The target was the bacterial ribonuclease VapC: MTSGLLDTSVVIDWHDPAVVAALPDEMAISAITAAELAAGPLLATTPIEAAKRQARLQEVESRLEPIPFDGAAVRSYGLIVAAVVREGRNPRSRFANLLIAATAHANRLDLYSRNTEDFSGLQTLIRVVAV

The starting design was a 93-residue minibinder: SKKMKRYIQTRIGLFKVVVYMFADVDPDEDNPDLDKALNLLAYAFINAGKIKGKEIKYHKKVVKKHIKEFKKSGKITAEFIKKFLKNFGVDLN

Here is the predicted structure of the unmutated complex.
Amino acid sequence: MTSGLLDTSVVIDWHDPAVVAALPDEMAISAITAAELAAGPLLATTPIEAAKRQARLQEVESRLEPIPFDGAAVRSYGLIVAAVVREGRNPRSRFANLLIAATAHANRLDLYSRNTEDFSGLQTLIRVVAV
Amino acid sequence: SKKMKRYIQTRIGLFKVVVYMFADVDPDEDNPDLDKALNLLAYAFINAGKIKGKEIKYHKKVVKKHIKEFKKSGKITAEFIKKFLKNFGVDLN
């Protein structure tokens, strides 16, 4: 039995058979991913794309309750920022990704992503699974 | 409710992180990283149904004001958080 936190890249593509094959047995999303999906229809440049993003938002909301970003996540964020700074990188430019990583760390979940480079330098704190 | 409690926890957590992360930044100057962070925080409020898309600018303005107040005081107190949430109709007491 595997449990994992899906980042936004995985959720967007979770109808792709290759993505489906790589999903954990039990899935979760962060409040950050929920926020990014909620913004999707507002940011679309065509009505057709907005409708597609709205349908995705409704599907996700029917299947998953987002993990809240609580006090434990705030503390995990501090550890993650320290690691990013130690690596010599700017934590502000990766803000959303670091919040998702903090959620995974606080909940002892592996982080599933299609863009594992976005989480470079965090391997001592979280396990990142390539999808 | 359980959903409302989780929503409030998330608003407080994200607000704290934004204020701490950008405490030494001038919020009145163009800063793409700050703008992205403010958008994300606003999107979290849209998802909870507490603001609409047209209110994103107002939400960002309120957060910038609180960053300025944090620069003066150096602390995020329970009263600071209550003041922030009250702008959006959430009264903790």
């Amino acid at each position: 039995m595997t449990s994992g936190l899906l980042d936004t890249s995985v959720v967007i593509d979770w109808h792709d058979p290759a993505v489906v094959a790589a999903l954990p047995d039990e899935m979760a999303i962060s409040a950050i991913t929920a926020a990014e999906l909620a913004a999707g229809p507002l940011l679309a440049t065509t009505p057709i794309e907005a409708a597609k993003r709205q349908a995705r938002l409704q599907e996700v909301e029917s299947r998953l309750e987002p993990i809240p970003f609580d006090g434990a996540a705030v503390r995990s964020y501090g550890l993650i920022v320290a690691a990013v700074v130690r690596e010599g990188r700017n934590p502000r430019s990766r803000f959303a990704n670091l919040l998702i990583a903090a959620t995974a760390h606080a909940n002892r979940l592996d982080l599933y992503s299609r863009n594992t480079e976005d989480f470079s330098g965090l391997q001592t704190l979280i396990r990142v699974v390539a999808v | 409710s359980k959903k409302m409690k989780r929503y409030i926890q998330t608003r407080i957590g994200l607000f704290k992180v934004v204020v701490y992360m950008f405490a030494d930044v001038d919020p009145d100057e163009d800063n793409p990283d700050l703008d992205k962070a403010l958008n994300l925080l606003a999107y979290a409020f849209i998802n909870a149904g507490k603001i609409k898309g047209k209110e994103i600018k107002y939400h960002k303005k309120v957060v910038k004001k609180h960053i300025k107040e944090f620069k003066k005081s150096g602390k995020i107190t329970a009263e600071f958080i209550k003041k922030f949430l009250k702008n959006f109709g959430v009264d903790l007491n």

The site centred on a nonpolar patch formed by the target's I32, F69, F95 and L99. To one side lay a rim bearing Y77 and the positively charged R92, and to the other a shallow helical surface made of A34, A35, A38 and A39. The binder's first helix laid L14, V17 and V18 across the patch and reached the rim with M21. Its second helix set A37 and L40 against the target's F95, then ran along the alanines with Y43 and N47.

All structures and binding outcomes here were predicted by computer, and none was measured.

Trial 1 combined K3R, A37L and L40Y. In the first helix, K3 only grazed the target's E65. In the second, A37 rested on the target's F95, and L40 fitted against its I32, F95 and A96. The set was predicted to be very harmful, and no reliable bound arrangement emerged. Enlarging two side chains on the same helical face may have crowded the target's F95 and held the helix off the surface.

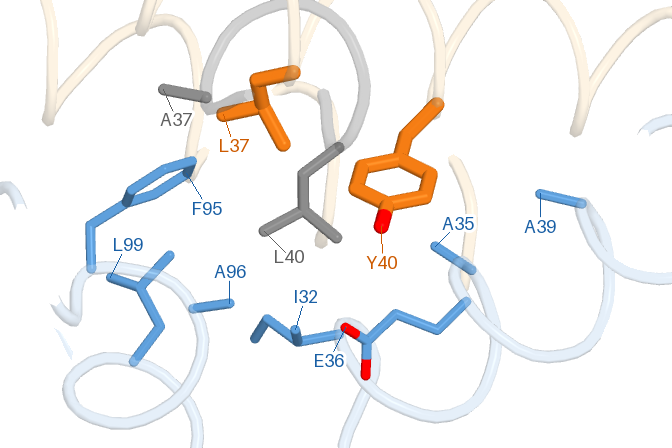
L40Y and A37L near the target's I32, F95 and A96, with old side chains gray, new ones orange and target residues blue. In every panel, a dashed line is a polar contact in that particular model; the discussion ignores those that don't recur across predictions.

Trial 2 made Q9W, V17Q and F22W, all in the first helix. Q9 had touched the target's D70, and F22 its R92 and F95, while V17 nestled among its F69, V74, Y77, F95 and L99. These edits were predicted to do great harm, leaving the binder's placement uncertain. V17Q was a plausible cause, since an amide buried among nonpolar groups gives up hydrogen bonds to water, but either bulky tryptophan could have contributed.

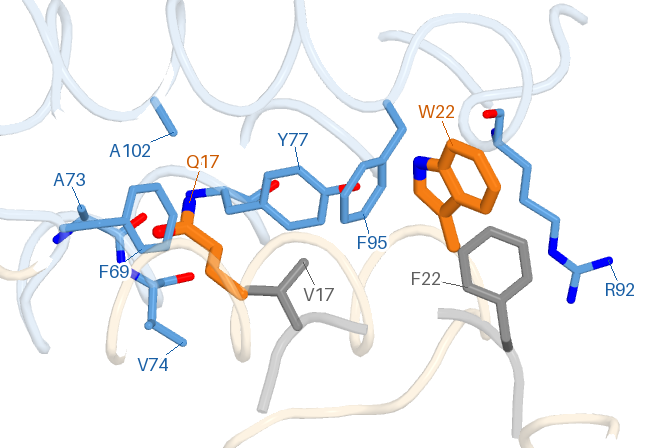
V17Q and F22W with the target's F69, V74, Y77, R92 and F95.

In trial 3 the edits were F22K, D24F and A37S. F22 and A37 both met the target's F95, and D24, in the loop after the first helix, formed a salt bridge with its R92. The prediction was strongly harmful, with no dependable complex. Removing an acid and adding a lysine probably turned attraction to the target's arginine into repulsion.

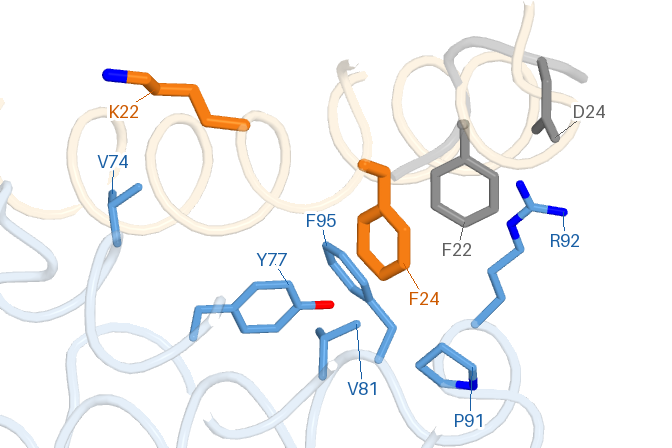
F22K and D24F beside the target's P91, R92 and F95.

Trial 4 introduced N31D and K50V in loops and N87T in the fourth helix. None of the old residues had a steady contact with the target. Together the edits were predicted to be harmful. The replacements made no steady contact either, so the interface offered no explanation.

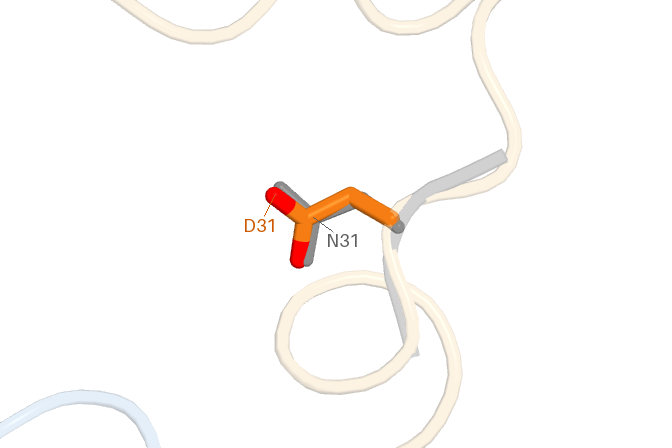
N31D in a binder loop, with no target residue near enough to show.

Trial 5 paired Y43N with F80L. Y43 lay across the target's A35 and A39, whereas F80, in the fourth helix, was not part of the interface. The pair was predicted to be very harmful. N43 only brushed the two alanines, suggesting that a short amide covered this surface less well than a broad ring. F80L might also have disturbed the binder's own packing.

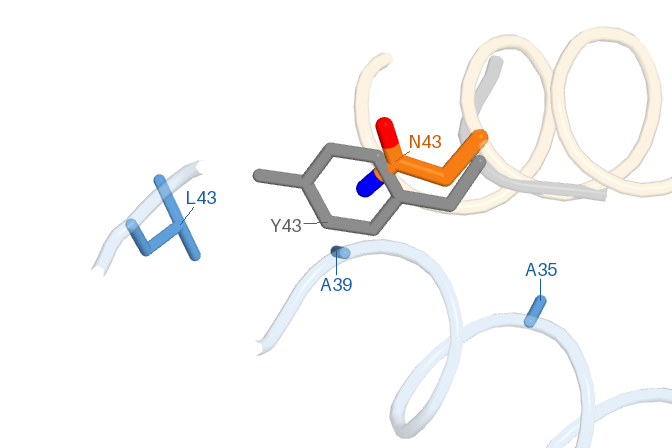
Y43N opposite the target's A35, A39 and L43.

Trial 6 brought together F22Y, D33E and A44L. F22 leaned on the target's R92 and F95. In the second helix, D33 met the target's R92 and S93, and A44 skimmed its A35. A large harmful effect was predicted, and the binder could not be placed reliably. The added hydroxyl or the larger leucine may have lacked room, though the effects could not be separated.

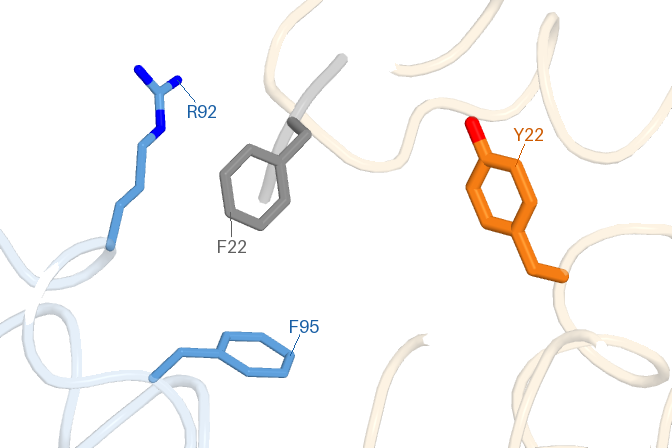
F22Y next to the target's R92 and F95.

Trial 7 tested R6Q and A37I. From the first helix, R6 hydrogen-bonded to the backbone of the target's P66 and lay against its P68, while A37 faced its F95. This pair was predicted to be severely harmful and gave no trustworthy complex. Glutamine may have fallen short of the backbone, and branched isoleucine may have overfilled a space suited to a methyl group.

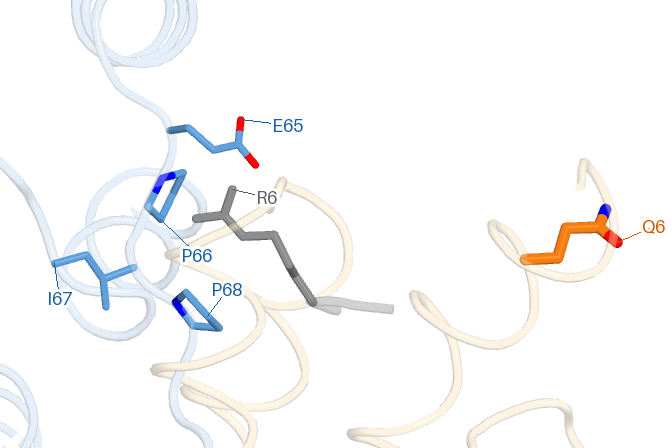
R6Q alongside the target's E65, P66, I67 and P68.

Trial 8 made V18Y, M21D and L40S. V18 and L40 both helped cover the target's F95, and M21 stretched along its Y77, V81, P91 and R92. The combination was predicted to be very harmful, with no well-defined binding mode. Aspartate and serine probably stripped away nonpolar cover, while tyrosine demanded more room than valine.

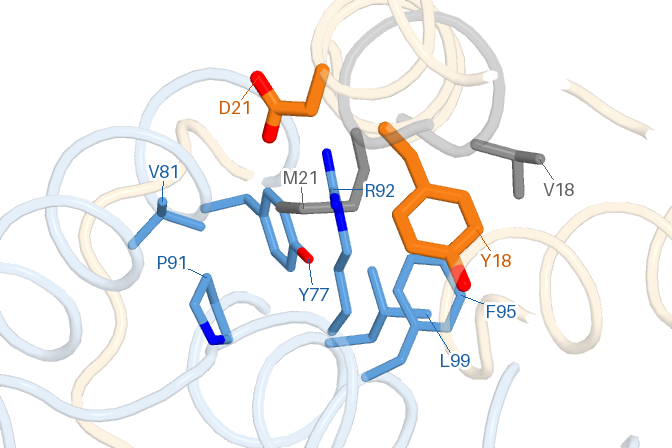
M21D and V18Y among the target's Y77, P91, R92 and F95.

In trial 9, M21Y, A37V and N47K spanned the site. M21 occupied the rim, A37 adjoined the target's F95, and N47 touched its A34 and A38. The outcome was predicted to be strongly harmful, and the complex was too uncertain to interpret. Every replacement of A37 so far had accompanied a large setback, hinting at a tight fit, although none had been made alone. The starting design remained the best design so far.

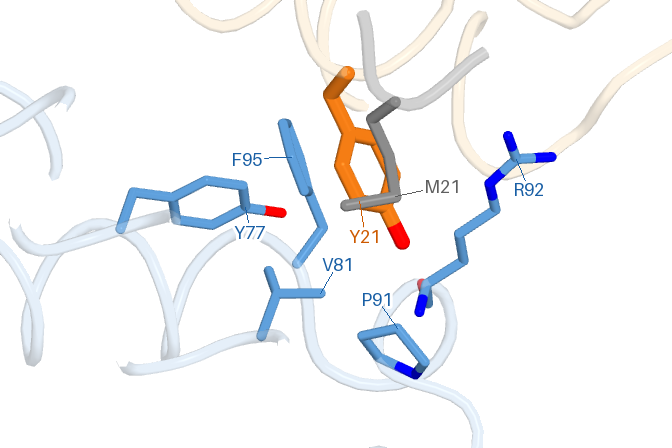
M21Y with the target's Y77, V81, P91, R92 and F95.

Trial 10 combined M21E and D33E. Besides lying along the rim, M21 made a backbone hydrogen bond to the target's R92, and D33 sat against its R92 and S93. The pair was predicted to be helpful, and both edits were carried forward into the best design so far.

E21 kept the backbone bond, touched the target's F95, and added a hydrogen bond to its Y77 and a salt bridge with its R92. E33 hydrogen-bonded to the target's N90 and stayed against R92, while the binder's F22 lost contact with the target's F95. Glutamate probably suited the rim because it offered both a short hydrocarbon stretch and an acid with more reach than aspartate. Neither edit could be credited alone.

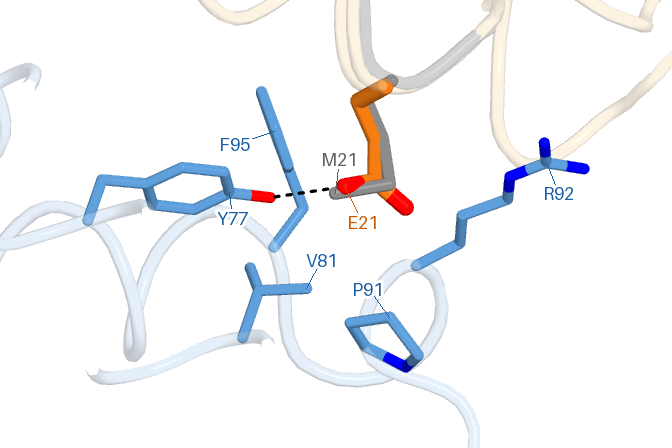
M21E with the target's Y77, V81, P91, R92 and F95.

Trial 11 applied Y7Q and Q9E to the first helix of this new design. Y7 had no lasting target contact, and Q9 lay against the target's D70. The edits were predicted to be very harmful, leaving no reliable placement. An acid at position 9 would probably have repelled that aspartate, and losing the tyrosine may have unsettled the binder itself.

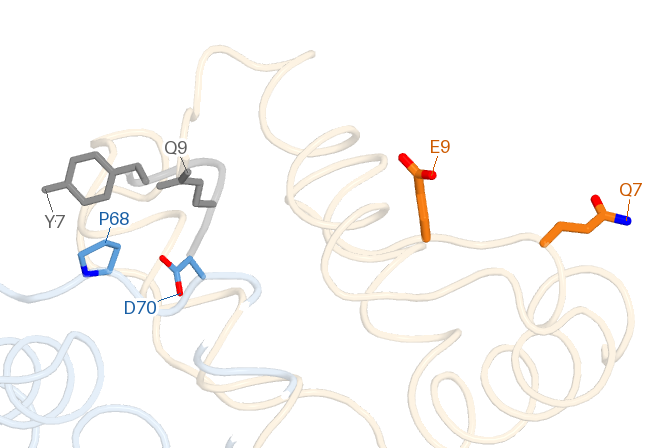
Q9E and Y7Q near the target's P68 and D70.

Trial 12 tried L14N and A48V. L14 rested on the target's F69, and A48, in the second helix, lightly touched its A38, L57 and E61. A strongly harmful result was predicted, without a convincing complex. Asparagine was probably a poor partner for the aromatic ring, and both new residues generally favor helices less than those they replaced.

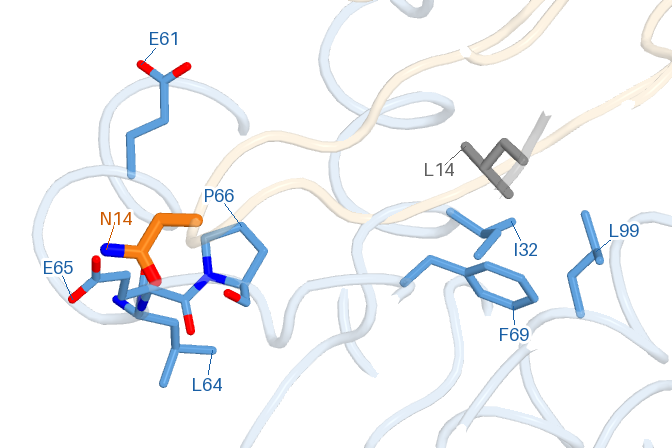
L14N facing the target's I32, P66, F69 and L99.

Trial 13 changed the second helix with Y43K and N47Y. Y43 still covered the target's A35 and A39, but N47 no longer had a steady partner. The pair was predicted to be very harmful, and the binder's position became uncertain. Lysine may have been ill suited to the alanines, which offered nothing to balance its charge.

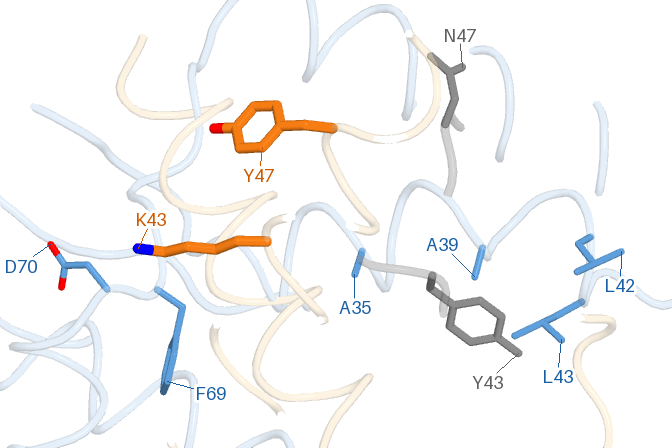
Y43K and N47Y with the target's A35, A39, L42 and L43.

Trial 14 combined R11I in the first helix with L41F and N47Y in the second. None of the three old residues held a steady contact with the target. This set was predicted to be helpful, and all three edits passed into the best design so far.

Y47 spread over the target's A34, A38, L57, E61 and P66, and the binder's T10 gained contact with the target's A31. The ring probably filled space that asparagine had left open. I11 and F41 stayed off the interface, though they could have helped indirectly. The same tyrosine had appeared in trial 13, which pointed to Y43K as the likelier problem there and showed how one edit can mask another.

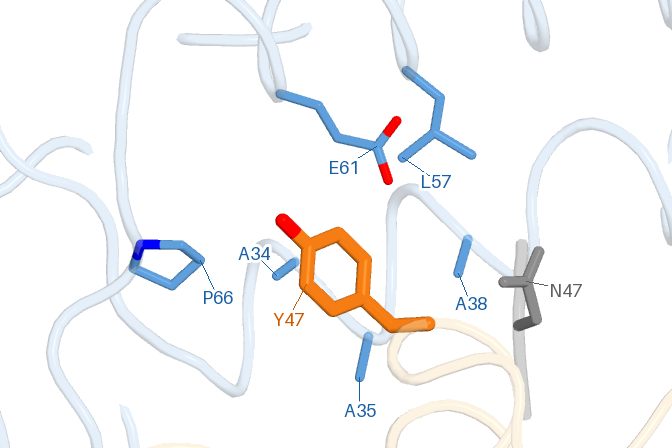
N47Y among the target's A34, A38, L57, E61 and P66.

Trial 15 introduced R6L and E21L. R6 now simply rested on the target's P68, while E21 held its polar bonds to the target's Y77 and R92. The two leucines were predicted to be harmful. L6 touched the target's P66 and P68, and L21 its P91, R92 and F95, but the side-chain bonds at the rim were gone. Although Y47 gained a hydrogen bond to the target's E61, L14 and V17 lost contact with its F69 and V74, respectively. Nonpolar packing apparently did not replace what glutamate had supplied, though R6L may have shared the blame.

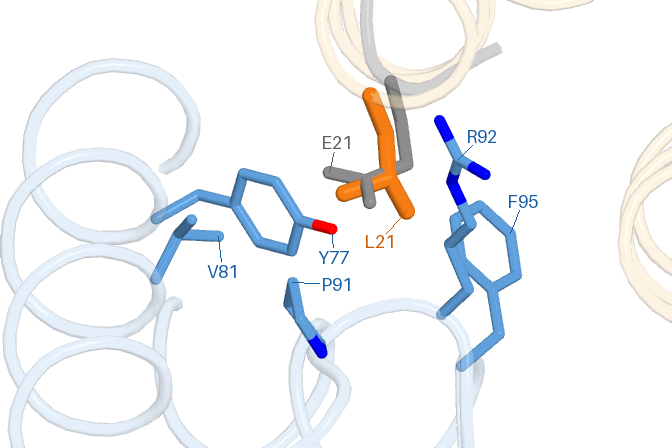
E21L beside the target's Y77, P91, R92 and F95.

Trial 16 paired Q9E with Y43N. Q9 adjoined the target's D70, and Y43 its A35 and A39. The predicted effect was harmful. E9 put a negative charge close to that aspartate, supporting the repulsion suspected earlier, while N43 still reached both alanines. Elsewhere, Y7 gained contact with the target's A31 and I46 with its A38 and A39, but L14 parted from its F69 and Y47 from its P66. The new contacts seemingly did not make up for the like charges and lost packing.

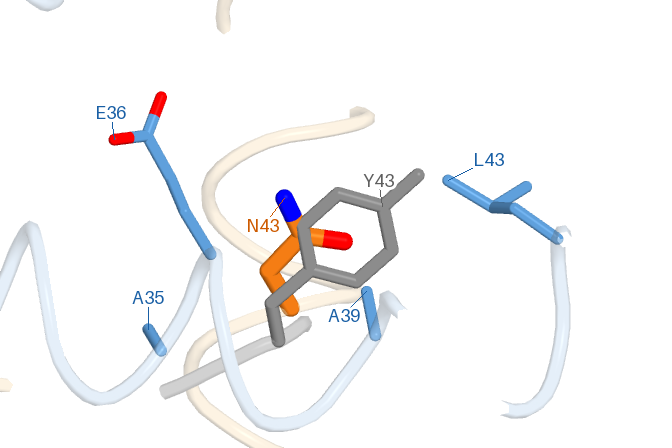
Y43N over the target's A35, E36, A39 and L43.

Trial 17 made I46V and I56Y. I46, in the second helix, pressed against the target's L42, which I56 in the third helix only just reached. The edits were predicted to be very harmful. V46 touched the target's A38 and L42, and Y56 grazed its L42 and L43. E21 gained contact with the target's P91, and L14 lost contact with its F69. These modest shifts did not readily explain so large a setback.

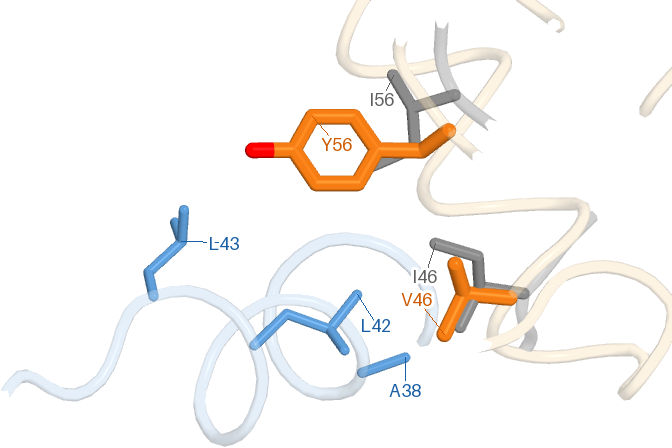
I46V and I56Y near the target's A38, L42 and L43.

Trial 18 combined L14S, A37L and I56A. L14 lay on the target's I32 and F69, A37 met its F95, and I56 skirted its L42. The set was predicted to be severely harmful, with no dependable bound arrangement. As in earlier trials, the likely trouble was a small polar residue at position 14 together with extra bulk at position 37.

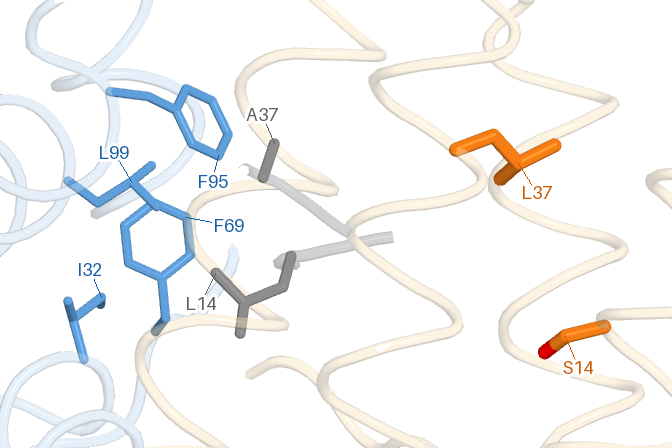
L14S and A37L with the target's I32, F69, F95 and L99.

The overall best design came from trial 14 and carried R11I, M21E, D33E, L41F and N47Y. It was predicted to be far better than the start, with a confidently modelled interface.

Its sequence was: SKKMKRYIQTIIGLFKVVVYEFADVDPDEDNPELDKALNLFAYAFIYAGKIKGKEIKYHKKVVKKHIKEFKKSGKITAEFIKKFLKNFGVDLN

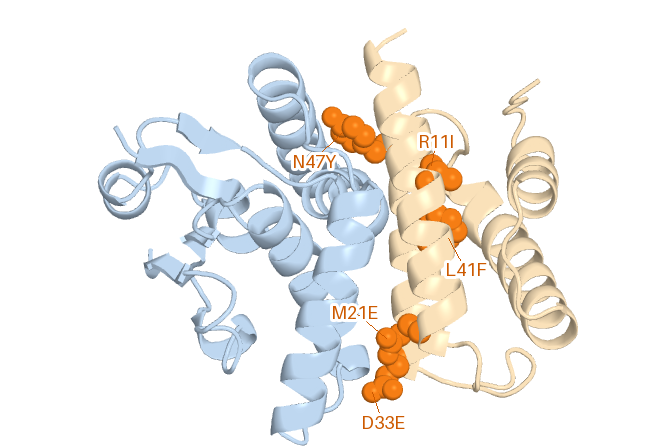
The final complex, with the target pale blue, the binder pale orange and side chains that differ from the start as orange spheres.

Against VapC, the predictions favored a closely fitted nonpolar centre. The binder's L14, V17, V18 and L40 covered the patch around the target's F69 and F95, with a small alanine at position 37 and T10 hydrogen-bonding to the target's backbone. At the rim they favored acids: E21 and D24 paired with the target's R92, and E21 and E33 hydrogen-bonded to its Y77 and N90. Along the target's alanine-rich helix they favored broad aromatic side chains at binder positions 43 and 47, with I46 against the target's L42.

The predictions argued against polar residues at binder positions 14, 17 and 40, added bulk at 37, replacing F22 or Y43, and an acid at position 9 beside the target's D70. Because every trial changed several residues, these preferences were inferences, best supported where different combinations pointed the same way.